# Substitutions in an antibody against intraflagellar transport protein 25 homolog

Target, intraflagellar transport protein 25 homolog: MLDVALASAGAQVVLATSSDENFPPENIIDGSGSTFWLTTGLFPQEFIISFTNLMNINNIRLLTTNVEGLSIERSVQNEPVNFEPLTEKVLEFVEGELQSEDIQVDATTAHHLRFVIKSGFDHFISIHRVNVNGSAVH

Starting antibody Fv, numbered sequentially along each chain: VH: QVQLVQSGAEVKKPGASVKVSCKASGYTSIFYTLHWVRQAPGQGLEWMGRIIILANYKKYAPRLQDRVTMTRDTSTSTVYMELSSLRSEDTAVYYCARGISHKLLYWGQGTTVTVSS VL: DVVMTQSPLSLPVTLGQPASISCKSSQSLLGSDGRTYLNWFQQRPGQSPRRLIYEVSNRDSGVPDRFSGSGSGTDFTLKISRVEAEDVGVYYCMQDSPFLWTFGQGTRLEIK

A model of the two together, with the target as the first chain:
């Protein structure tokens, strides 16, 4: 099992609804918990991670701040289109720590994951890391 | 419960600077936006600016932006507001405030700054 | 910059009677997310401000139901259905979008 969402594994953030040059969306997938994407607009905010190919994925791990409503969708197509619902979460406010989620998605295939932040506990949120454990479909 | 604790009252001369601190009680956190608001005696509330602590990003009210500076010390989870070139009209109570968007809003106890003339 | 204008600035009210405070913004406070970032605050004598209402009409925790907010776009109202002695103070409308705050001038509520 590998982190298929790493930039070093060939993954890309192909869409983000806001960007700040000092805290860009690429920080989501650089493998560092000390870098982050900072949102600069109103909710909803979203980003799309594209893998190098179609993957079998087992779980999705997130390190975030201020995220409340979260929806995750997947697409199996070569292009990041025709997304289908995968899961929804309402994250809890966490005082003094990053929010940490480990989402089991058992026997899911995806080429792309779309993350939609519907609401937050402040006017901004940050995504410090997304880790997706999986392997290539053969 | 989260409380914002501010530094004590200050008396300053015109032309000096003042630096007021604000710290969340009992927790080390930088994952929020902190606002500063002041209120001169008998007057309304005036927003001074805010800092997104995690990013160290500041936005100041245009009327004050040439005199106000906000800084953070992440090791102590403390935010500072400094106002320079003080005048008598800067005499006010200075509040820090933390917003949890649509749920809760916390205010510090206020710091009285008196600029003697 | 957004300007928030309150009326009246002074509001003497007989105990037990209703009170109404108007707030107008220089720009629509309706965001692209469909939310309207208009808040009401109460400041009792000698105290820090306290939020009463967020997003036009939602009461904060512990706020009595005699307080209600309404309005849309640029025109907003705070109502107190029956004024009590503890309601004496200054009331502010405030917009909090995006990442900055603007207060109205305040309305001083007093018992006649």
């Amino acid at each position: 099992m590998l982190d298929v969402a790493l930039a070093s594994a060939g993954a890309q953030v192909v869409l983000a609804t806001s960007s700040d040059e000092n805290f860009p969306p690429e920080n989501i997938i650089d493998g560092s918990g000390s870098t982050f994407w900072l949102t600069t607009g109103l909710f909803p905010q979203e980003f799309i991670i594209s893998f190098t190919n179609l993957m079998n994925i087992n779980n999705i791990r997130l390190l975030t701040t201020n995220v409340e409503g979260l929806s995750i969708e997947r697409s199996v197509q070569n292009e990041p289109v025709n997304f289908e619902p995968l899961t929804e979460k309402v994250l809890e406010f966490v005082e003094g720590e990053l929010q940490s989620e480990d989402i089991q998605v058992d026997a899911t295939t995806a080429h792309h994951l779309r993350f939609v932040i519907k609401s937050g506990f402040d006017h901004f949120i940050s995504i410090h890391r997304v880790n997706v454990n999986g392997s290539a479909v053969h | 419960q989260v409380q914002l604790v501010q530094s004590g009252a200050e008396v300053k001369k015109p032309g000096a600077s003042v630096k007021v601190s604000c710290k969340a009680s009992g927790y080390t956190s930088i994952f929020y936006t902190l606002h500063w608001v002041r209120q001169a005696p008998g007057q309304g509330l005036e927003w001074m600016g805010r800092i997104i602590i995690l990013a160290n990003y500041k936005k100041y009210a245009p009327r004050l932006q040439d005199r106000v500076t906000m800084t953070r010390d992440t090791s102590t989870s403390t935010v500072y507001m400094e106002l320079s070139s003080l005048r008598s009209e800067d005499t006010a109570v200075y509040y820090c405030a933390r917003g949890i968007s649509h749920k809760l809003l916390y205010w510090g106890q206020g710091t009285t700054v008196t600029v003697s003339s | 910059d957004v300007v928030m204008t309150q009326s009246p600035l002074s509001l003497p009210v007989t105990l037990g009677q209703p009170a109404s405070i108007s707030c107008k913004s220089s720009q629509s406070l309706l965001g692209s997310d469909g939310r309207t970032y208009l808040n009401w605050f109460q400041q009792r004598p000698g105290q820090s401000p306290r939020r009463l209402i967020y997003e036009v009409s939602n009461r904060d925790s512990g706020v009595p139901d005699r307080f209600s907010g309404s309005g849309s776009g640029t025109d907003f109202t705070l109502k107190i259905s029956r004024v009590e002695a503890e309601d004496v103070g200054v009331y502010y409308c405030m917009q909090d979008s995006p990442f900055l705050w603007t207060f109205g001038q305040g309305t001083r509520l007093e018992i006649k």

All structures and binding outcomes were predicted from computer models, not measured.

## Candidate 1

The first candidate carried heavy-chain Lys103→Tyr + light-chain Asp33→Tyr. The lysine had rested against target Phe121, the aspartate against target Phe43. The predicted outcome was a decline in binding, so the starting design remained the current lead.

Heavy-chain Tyr103 found no stable partner, while light-chain Tyr33 met target Pro44 and Lys118. Losing either phenylalanine contact may have hurt.

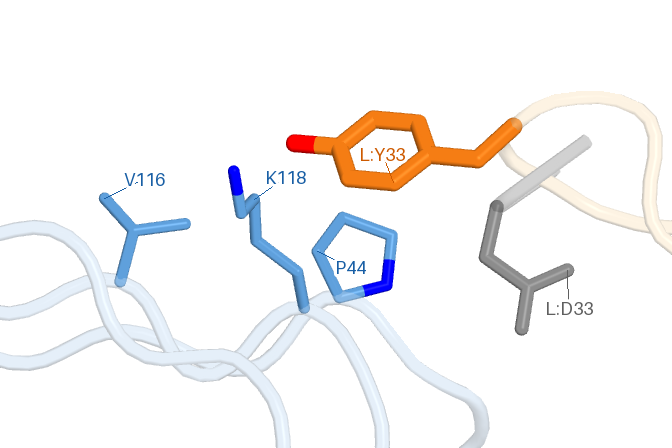
Light-chain Asp33→Tyr, with the old binder overlaid on the new pose, the old side chain gray, the new one orange and target Pro44, Val116 and Lys118 blue. Dashes in these pictures mark polar contacts in a single prediction; the discussion ignores those that don't recur across predictions.

## Candidate 2

Heavy-chain Leu54→Phe + Ser101→Thr replaced a leucine touching target Phe36 and His128 and a serine touching target Phe121 and Asp122. The pair was predicted to benefit binding and became the current lead.

Heavy-chain Phe54 kept the leucine's partners and added target Phe124 and Ser126, plausibly filling this aromatic patch better. Heavy-chain Thr101 retained a backbone hydrogen bond to target Phe121 and bonded to Asp122, which lost its bonds to heavy-chain Thr33. Neither substitution could be credited alone.

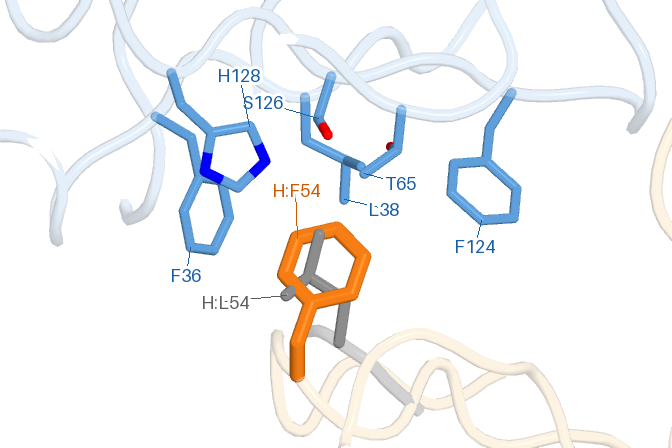
Heavy-chain Leu54→Phe among target Phe36, Phe124, Ser126 and His128.

## Candidate 3

Heavy-chain Ala55→Ile enlarged a residue lying against target Phe23 and Phe36. With it introduced, binding was expected to weaken greatly, and alanine stayed.

Isoleucine also reached target Leu38, but heavy-chain Phe31 lost touch with target Gly96 and Glu97. The branched side chain may have shifted the antibody out of a close fit.

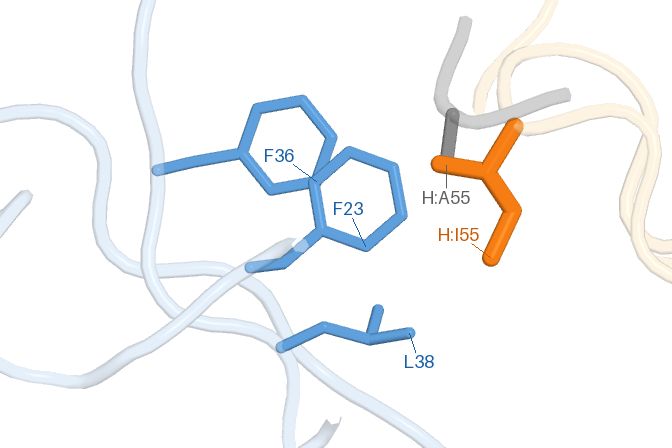
Heavy-chain Ala55→Ile beside target Phe23, Phe36 and Leu38.

## Candidate 4

Heavy-chain Phe54→Trp expanded the ring touching target Phe36, Phe124, Ser126 and His128. Predicted recognition was far poorer than in the current lead, which kept phenylalanine.

Tryptophan held target Phe36 and hydrogen-bonded to Ser126, but gave up Phe124 and His128. The indole was probably too large for this patch.

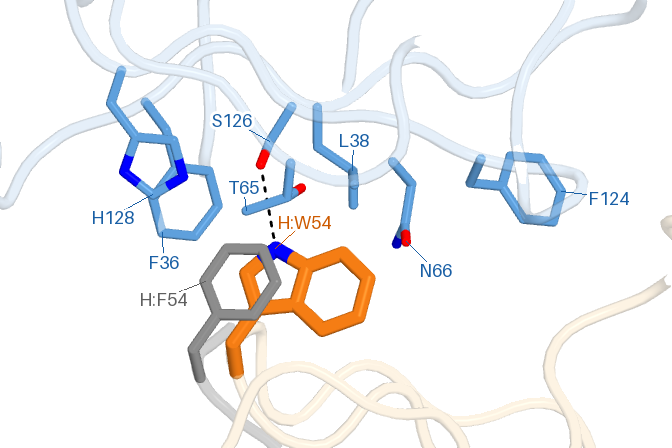
Heavy-chain Phe54→Trp among target Phe36, Phe124, Ser126 and His128.

## Candidate 5

Light-chain Tyr37→His changed a ring that leaned on target His123. Against the current lead, the computed outcome was a gain, and histidine was carried forward.

The smaller ring kept that contact. Elsewhere, heavy-chain Tyr32 hydrogen-bonded to target Glu95, and the heavy-chain Thr101 backbone to target Asp122. The benefit may therefore have been indirect, through a resettling of other loops.

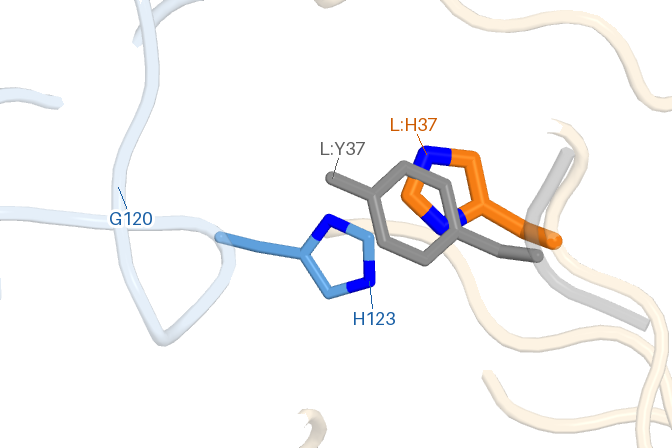
Light-chain Tyr37→His near target Gly120 and His123.

## Candidate 6

Light-chain Ser32→Thr added a methyl group to a residue hydrogen-bonded to the backbone of target Phe43. The prediction was essentially no change in binding, so serine stayed.

Threonine made the same bond, suggesting that either small hydroxyl side chain could serve.

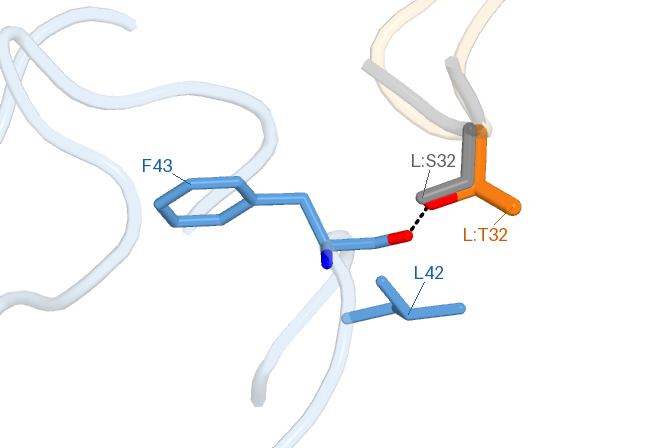
Light-chain Ser32→Thr beside target Leu42 and Phe43.

## Candidate 7

Heavy-chain Ile100→Arg put a charge where isoleucine had touched target Phe93, Phe121 and Asp122. It was predicted to harm binding and was dropped.

Arginine kept target Phe93 and formed a salt bridge with Glu95, but lost the other contacts. Heavy-chain Ser29 and Tyr32 also lost hydrogen bonds. The new charge pair apparently did not repay these costs.

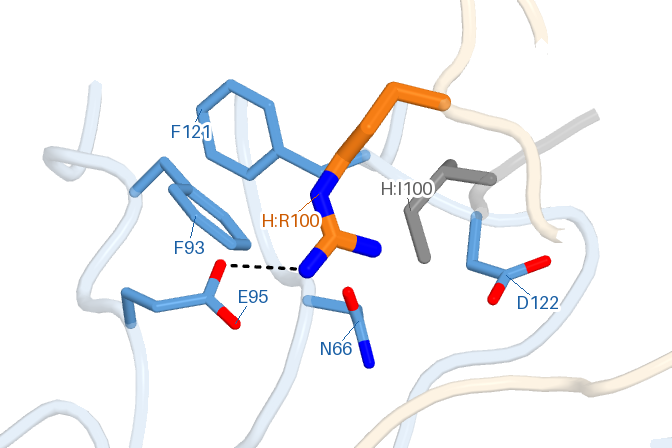
Heavy-chain Ile100→Arg near target Phe93, Glu95, Phe121 and Asp122, with the old binder overlaid on the new pose.

## Candidate 8

This candidate combined heavy-chain Tyr57→Ile + light-chain Phe99→Tyr. The original tyrosine had covered target Asp20, Phe23 and Leu38, hydrogen-bonding to Asp20, while the phenylalanine had grazed target Leu42. With both introduced, modelled binding weakened sharply, and the current lead stood.

Heavy-chain Ile57 retained only target Phe23, and light-chain Tyr99 merely brushed target Thr40. Losing the broad heavy-chain ring was a plausible cause, though this pair did not isolate it.

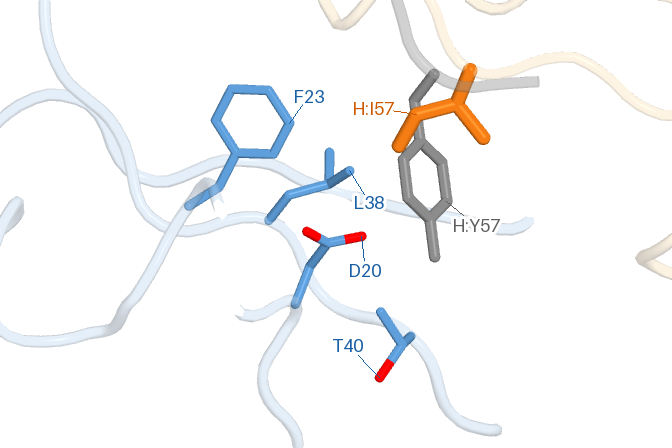
Heavy-chain Tyr57→Ile with target Asp20, Phe23, Leu38 and Thr40.

## Candidate 9

Heavy-chain Gly99→Lys added a side chain where glycine had scarcely reached target Asp122. Predicted recognition improved, making this variant the current lead.

Lysine lay against target Asp122 and formed a salt bridge with it. Heavy-chain Thr101 gained contact with target Phe93 and Phe121, and heavy-chain His102 with target His123. Charge pairing and closer packing probably outweighed the hydrogen bonds lost at target Glu95 and Gly96.

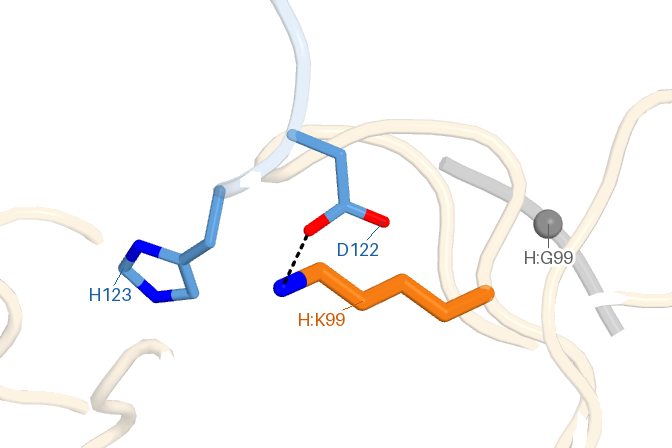
Heavy-chain Gly99→Lys beside target Asp122 and His123.

## Candidate 10

Heavy-chain Phe31→Trp + Lys99→Asn altered both the ring resting on target Thr65, Gly96, Glu97 and Leu98 and the lysine paired with target Asp122. Relative to the current lead, the computed outcome was a large loss, and neither was kept.

Tryptophan preserved the ring's contacts, reached target His128 and bonded to the Gly96 backbone. Neutral asparagine hardly met target Asp122. The missing salt bridge likely contributed, although a cost from the larger ring could not be excluded.

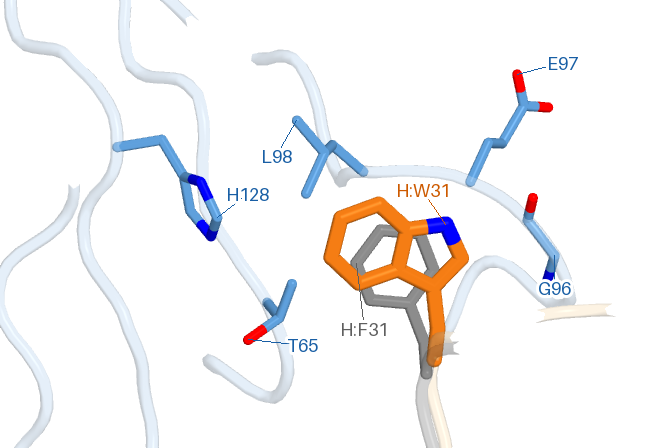
Heavy-chain Phe31→Trp among target Thr65, Gly96, Glu97, Leu98 and His128.

## Candidate 11

Next came heavy-chain Tyr27→Ala + light-chain Asp33→Ser. The tyrosine had skimmed target Gly96, and the aspartate had touched target Phe43 and Ser119. The predicted result was a steep decline in binding, so both were discarded.

Alanine made no lasting contact, while serine kept both partners. These small contact changes did not explain the decline.

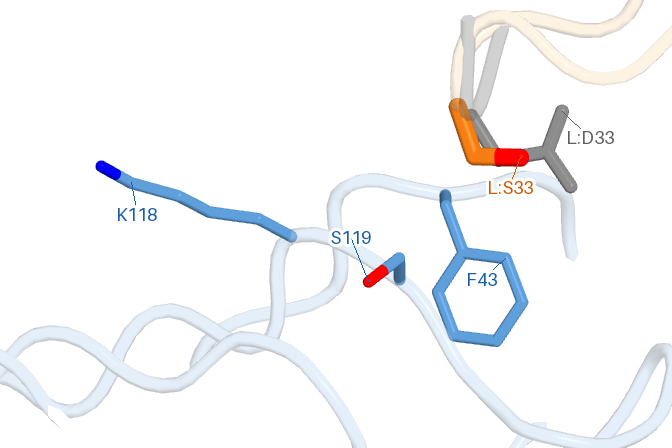
Light-chain Asp33→Ser near target Phe43, Lys118 and Ser119.

## Candidate 12

Heavy-chain Ser29→Gly trimmed a residue touching target Gly96. It was predicted to be inconsequential for binding and was not adopted.

Glycine lost the contact, which had presumably contributed little.

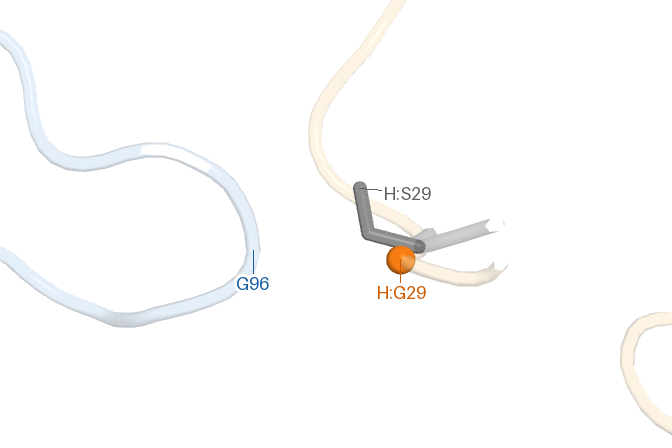
Heavy-chain Ser29→Gly beside target Gly96.

## Candidate 13

Light-chain Ser97→Asn lengthened a residue in glancing contact with target His123. With it introduced, binding was expected to weaken, so serine remained.

Asparagine's contact was just as faint, and heavy-chain Phe54 regained target Phe124. Neither observation accounted for the result.

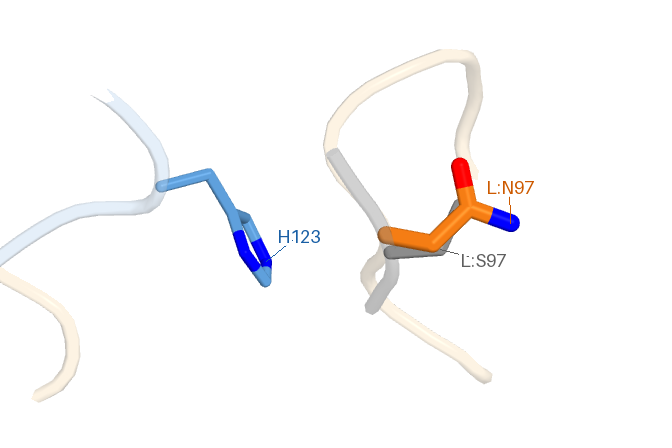
Light-chain Ser97→Asn beside target His123.

## Candidate 14

Heavy-chain Tyr27→His + Tyr57→Phe replaced one tyrosine that grazed target Gly96 and another that covered target Asp20, Phe23, Leu38 and Thr40. Predicted recognition roughly equalled that of the current lead, which was retained.

Histidine made no stable contact. Phenylalanine kept all the packing but lost the hydrogen bond to target Asp20, suggesting that the ring mattered more than its hydroxyl.

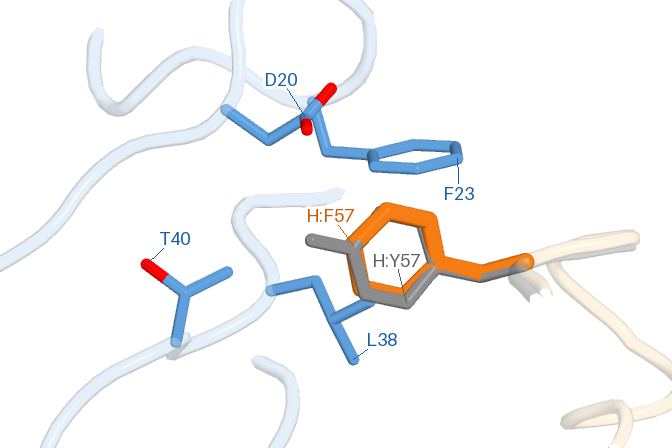
Heavy-chain Tyr57→Phe with target Asp20, Phe23, Leu38 and Thr40.

## Candidate 15

Heavy-chain Ile100→Phe + light-chain Ser32→Trp replaced an isoleucine touching target Phe93 and a serine bonded to the target Phe43 backbone. Against the current lead, the computed outcome was a loss, and the pair was set aside.

Phenylalanine met target Glu95 instead of Phe93. Tryptophan lay against target Leu42 and Phe43 without the hydrogen bond, and light-chain Asp33 lost its Phe43 contact. Either bulky ring may have disrupted a useful interaction.

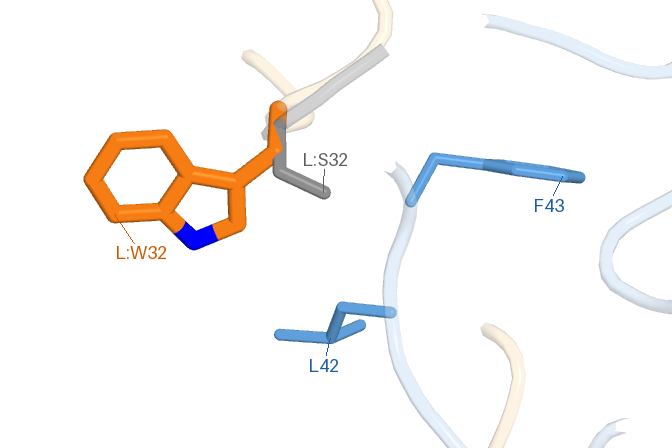
Light-chain Ser32→Trp beside target Leu42 and Phe43.

## Candidate 16

Heavy-chain Tyr57→Ala removed the ring spanning target Asp20, Phe23, Leu38 and Thr40. The predicted outcome was a decline in binding, and tyrosine stayed.

Alanine only brushed target Phe23 and Leu38 and made no bond to Asp20. Together with the isoleucine and phenylalanine variants, this suggested that the patch favored a broad aromatic face.

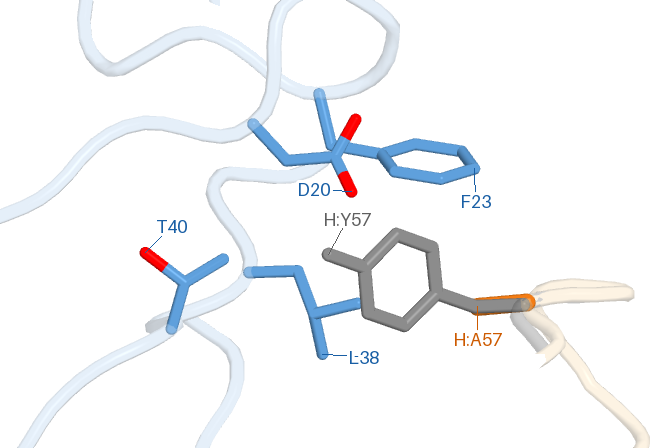
Heavy-chain Tyr57→Ala with target Asp20, Phe23, Leu38 and Thr40.

## The resulting design

Candidate 9 was the best overall, with predicted binding far better than at the start. It carried heavy-chain Leu54→Phe + Gly99→Lys + Ser101→Thr and light-chain Tyr37→His.

Final sequence: VH: QVQLVQSGAEVKKPGASVKVSCKASGYTSIFYTLHWVRQAPGQGLEWMGRIIIFANYKKYAPRLQDRVTMTRDTSTSTVYMELSSLRSEDTAVYYCARKITHKLLYWGQGTTVTVSS VL: DVVMTQSPLSLPVTLGQPASISCKSSQSLLGSDGRTHLNWFQQRPGQSPRRLIYEVSNRDSGVPDRFSGSGSGTDFTLKISRVEAEDVGVYYCMQDSPFLWTFGQGTRLEIK

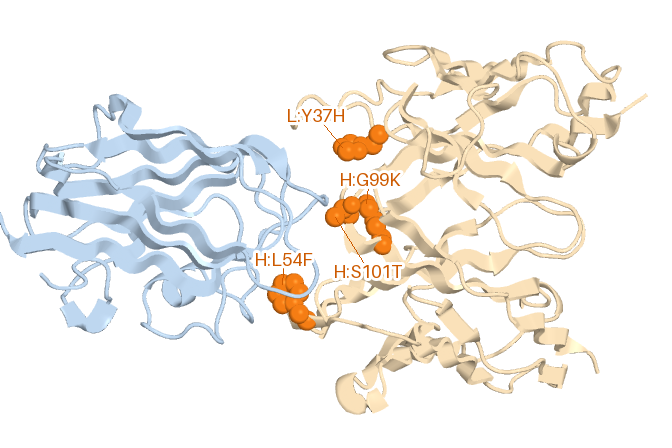
The final complex, with the target pale blue, the binder pale orange and side chains that differ from the start as orange spheres.

## What the predictions favored

The predictions favored well-fitted aromatic rings on the heavy chain: Phe54 against target Phe36, Ser126 and His128, and tyrosine or phenylalanine at position 57 over target Phe23 and Leu38, with a small alanine at position 55 between them. Heavy-chain Phe31 covered target Thr65 and Gly96 through Leu98, though it was never varied alone.

Around target Phe93 and Phe121 through His123, they favored a positive heavy-chain Lys99 facing target Asp122 and an aliphatic heavy-chain Ile100, with heavy-chain Thr101 and His102 packed alongside. On the light chain, histidine was preferred to tyrosine at position 37 against target His123, and serine or threonine at position 32 suited the target Phe43 backbone.

The models argued against extra bulk at heavy-chain Phe54 or Ala55, removing the ring at heavy-chain 57, arginine at heavy-chain 100 and asparagine at light-chain 97. Added contacts were no guarantee of better predicted binding, especially when existing packing was lost in exchange.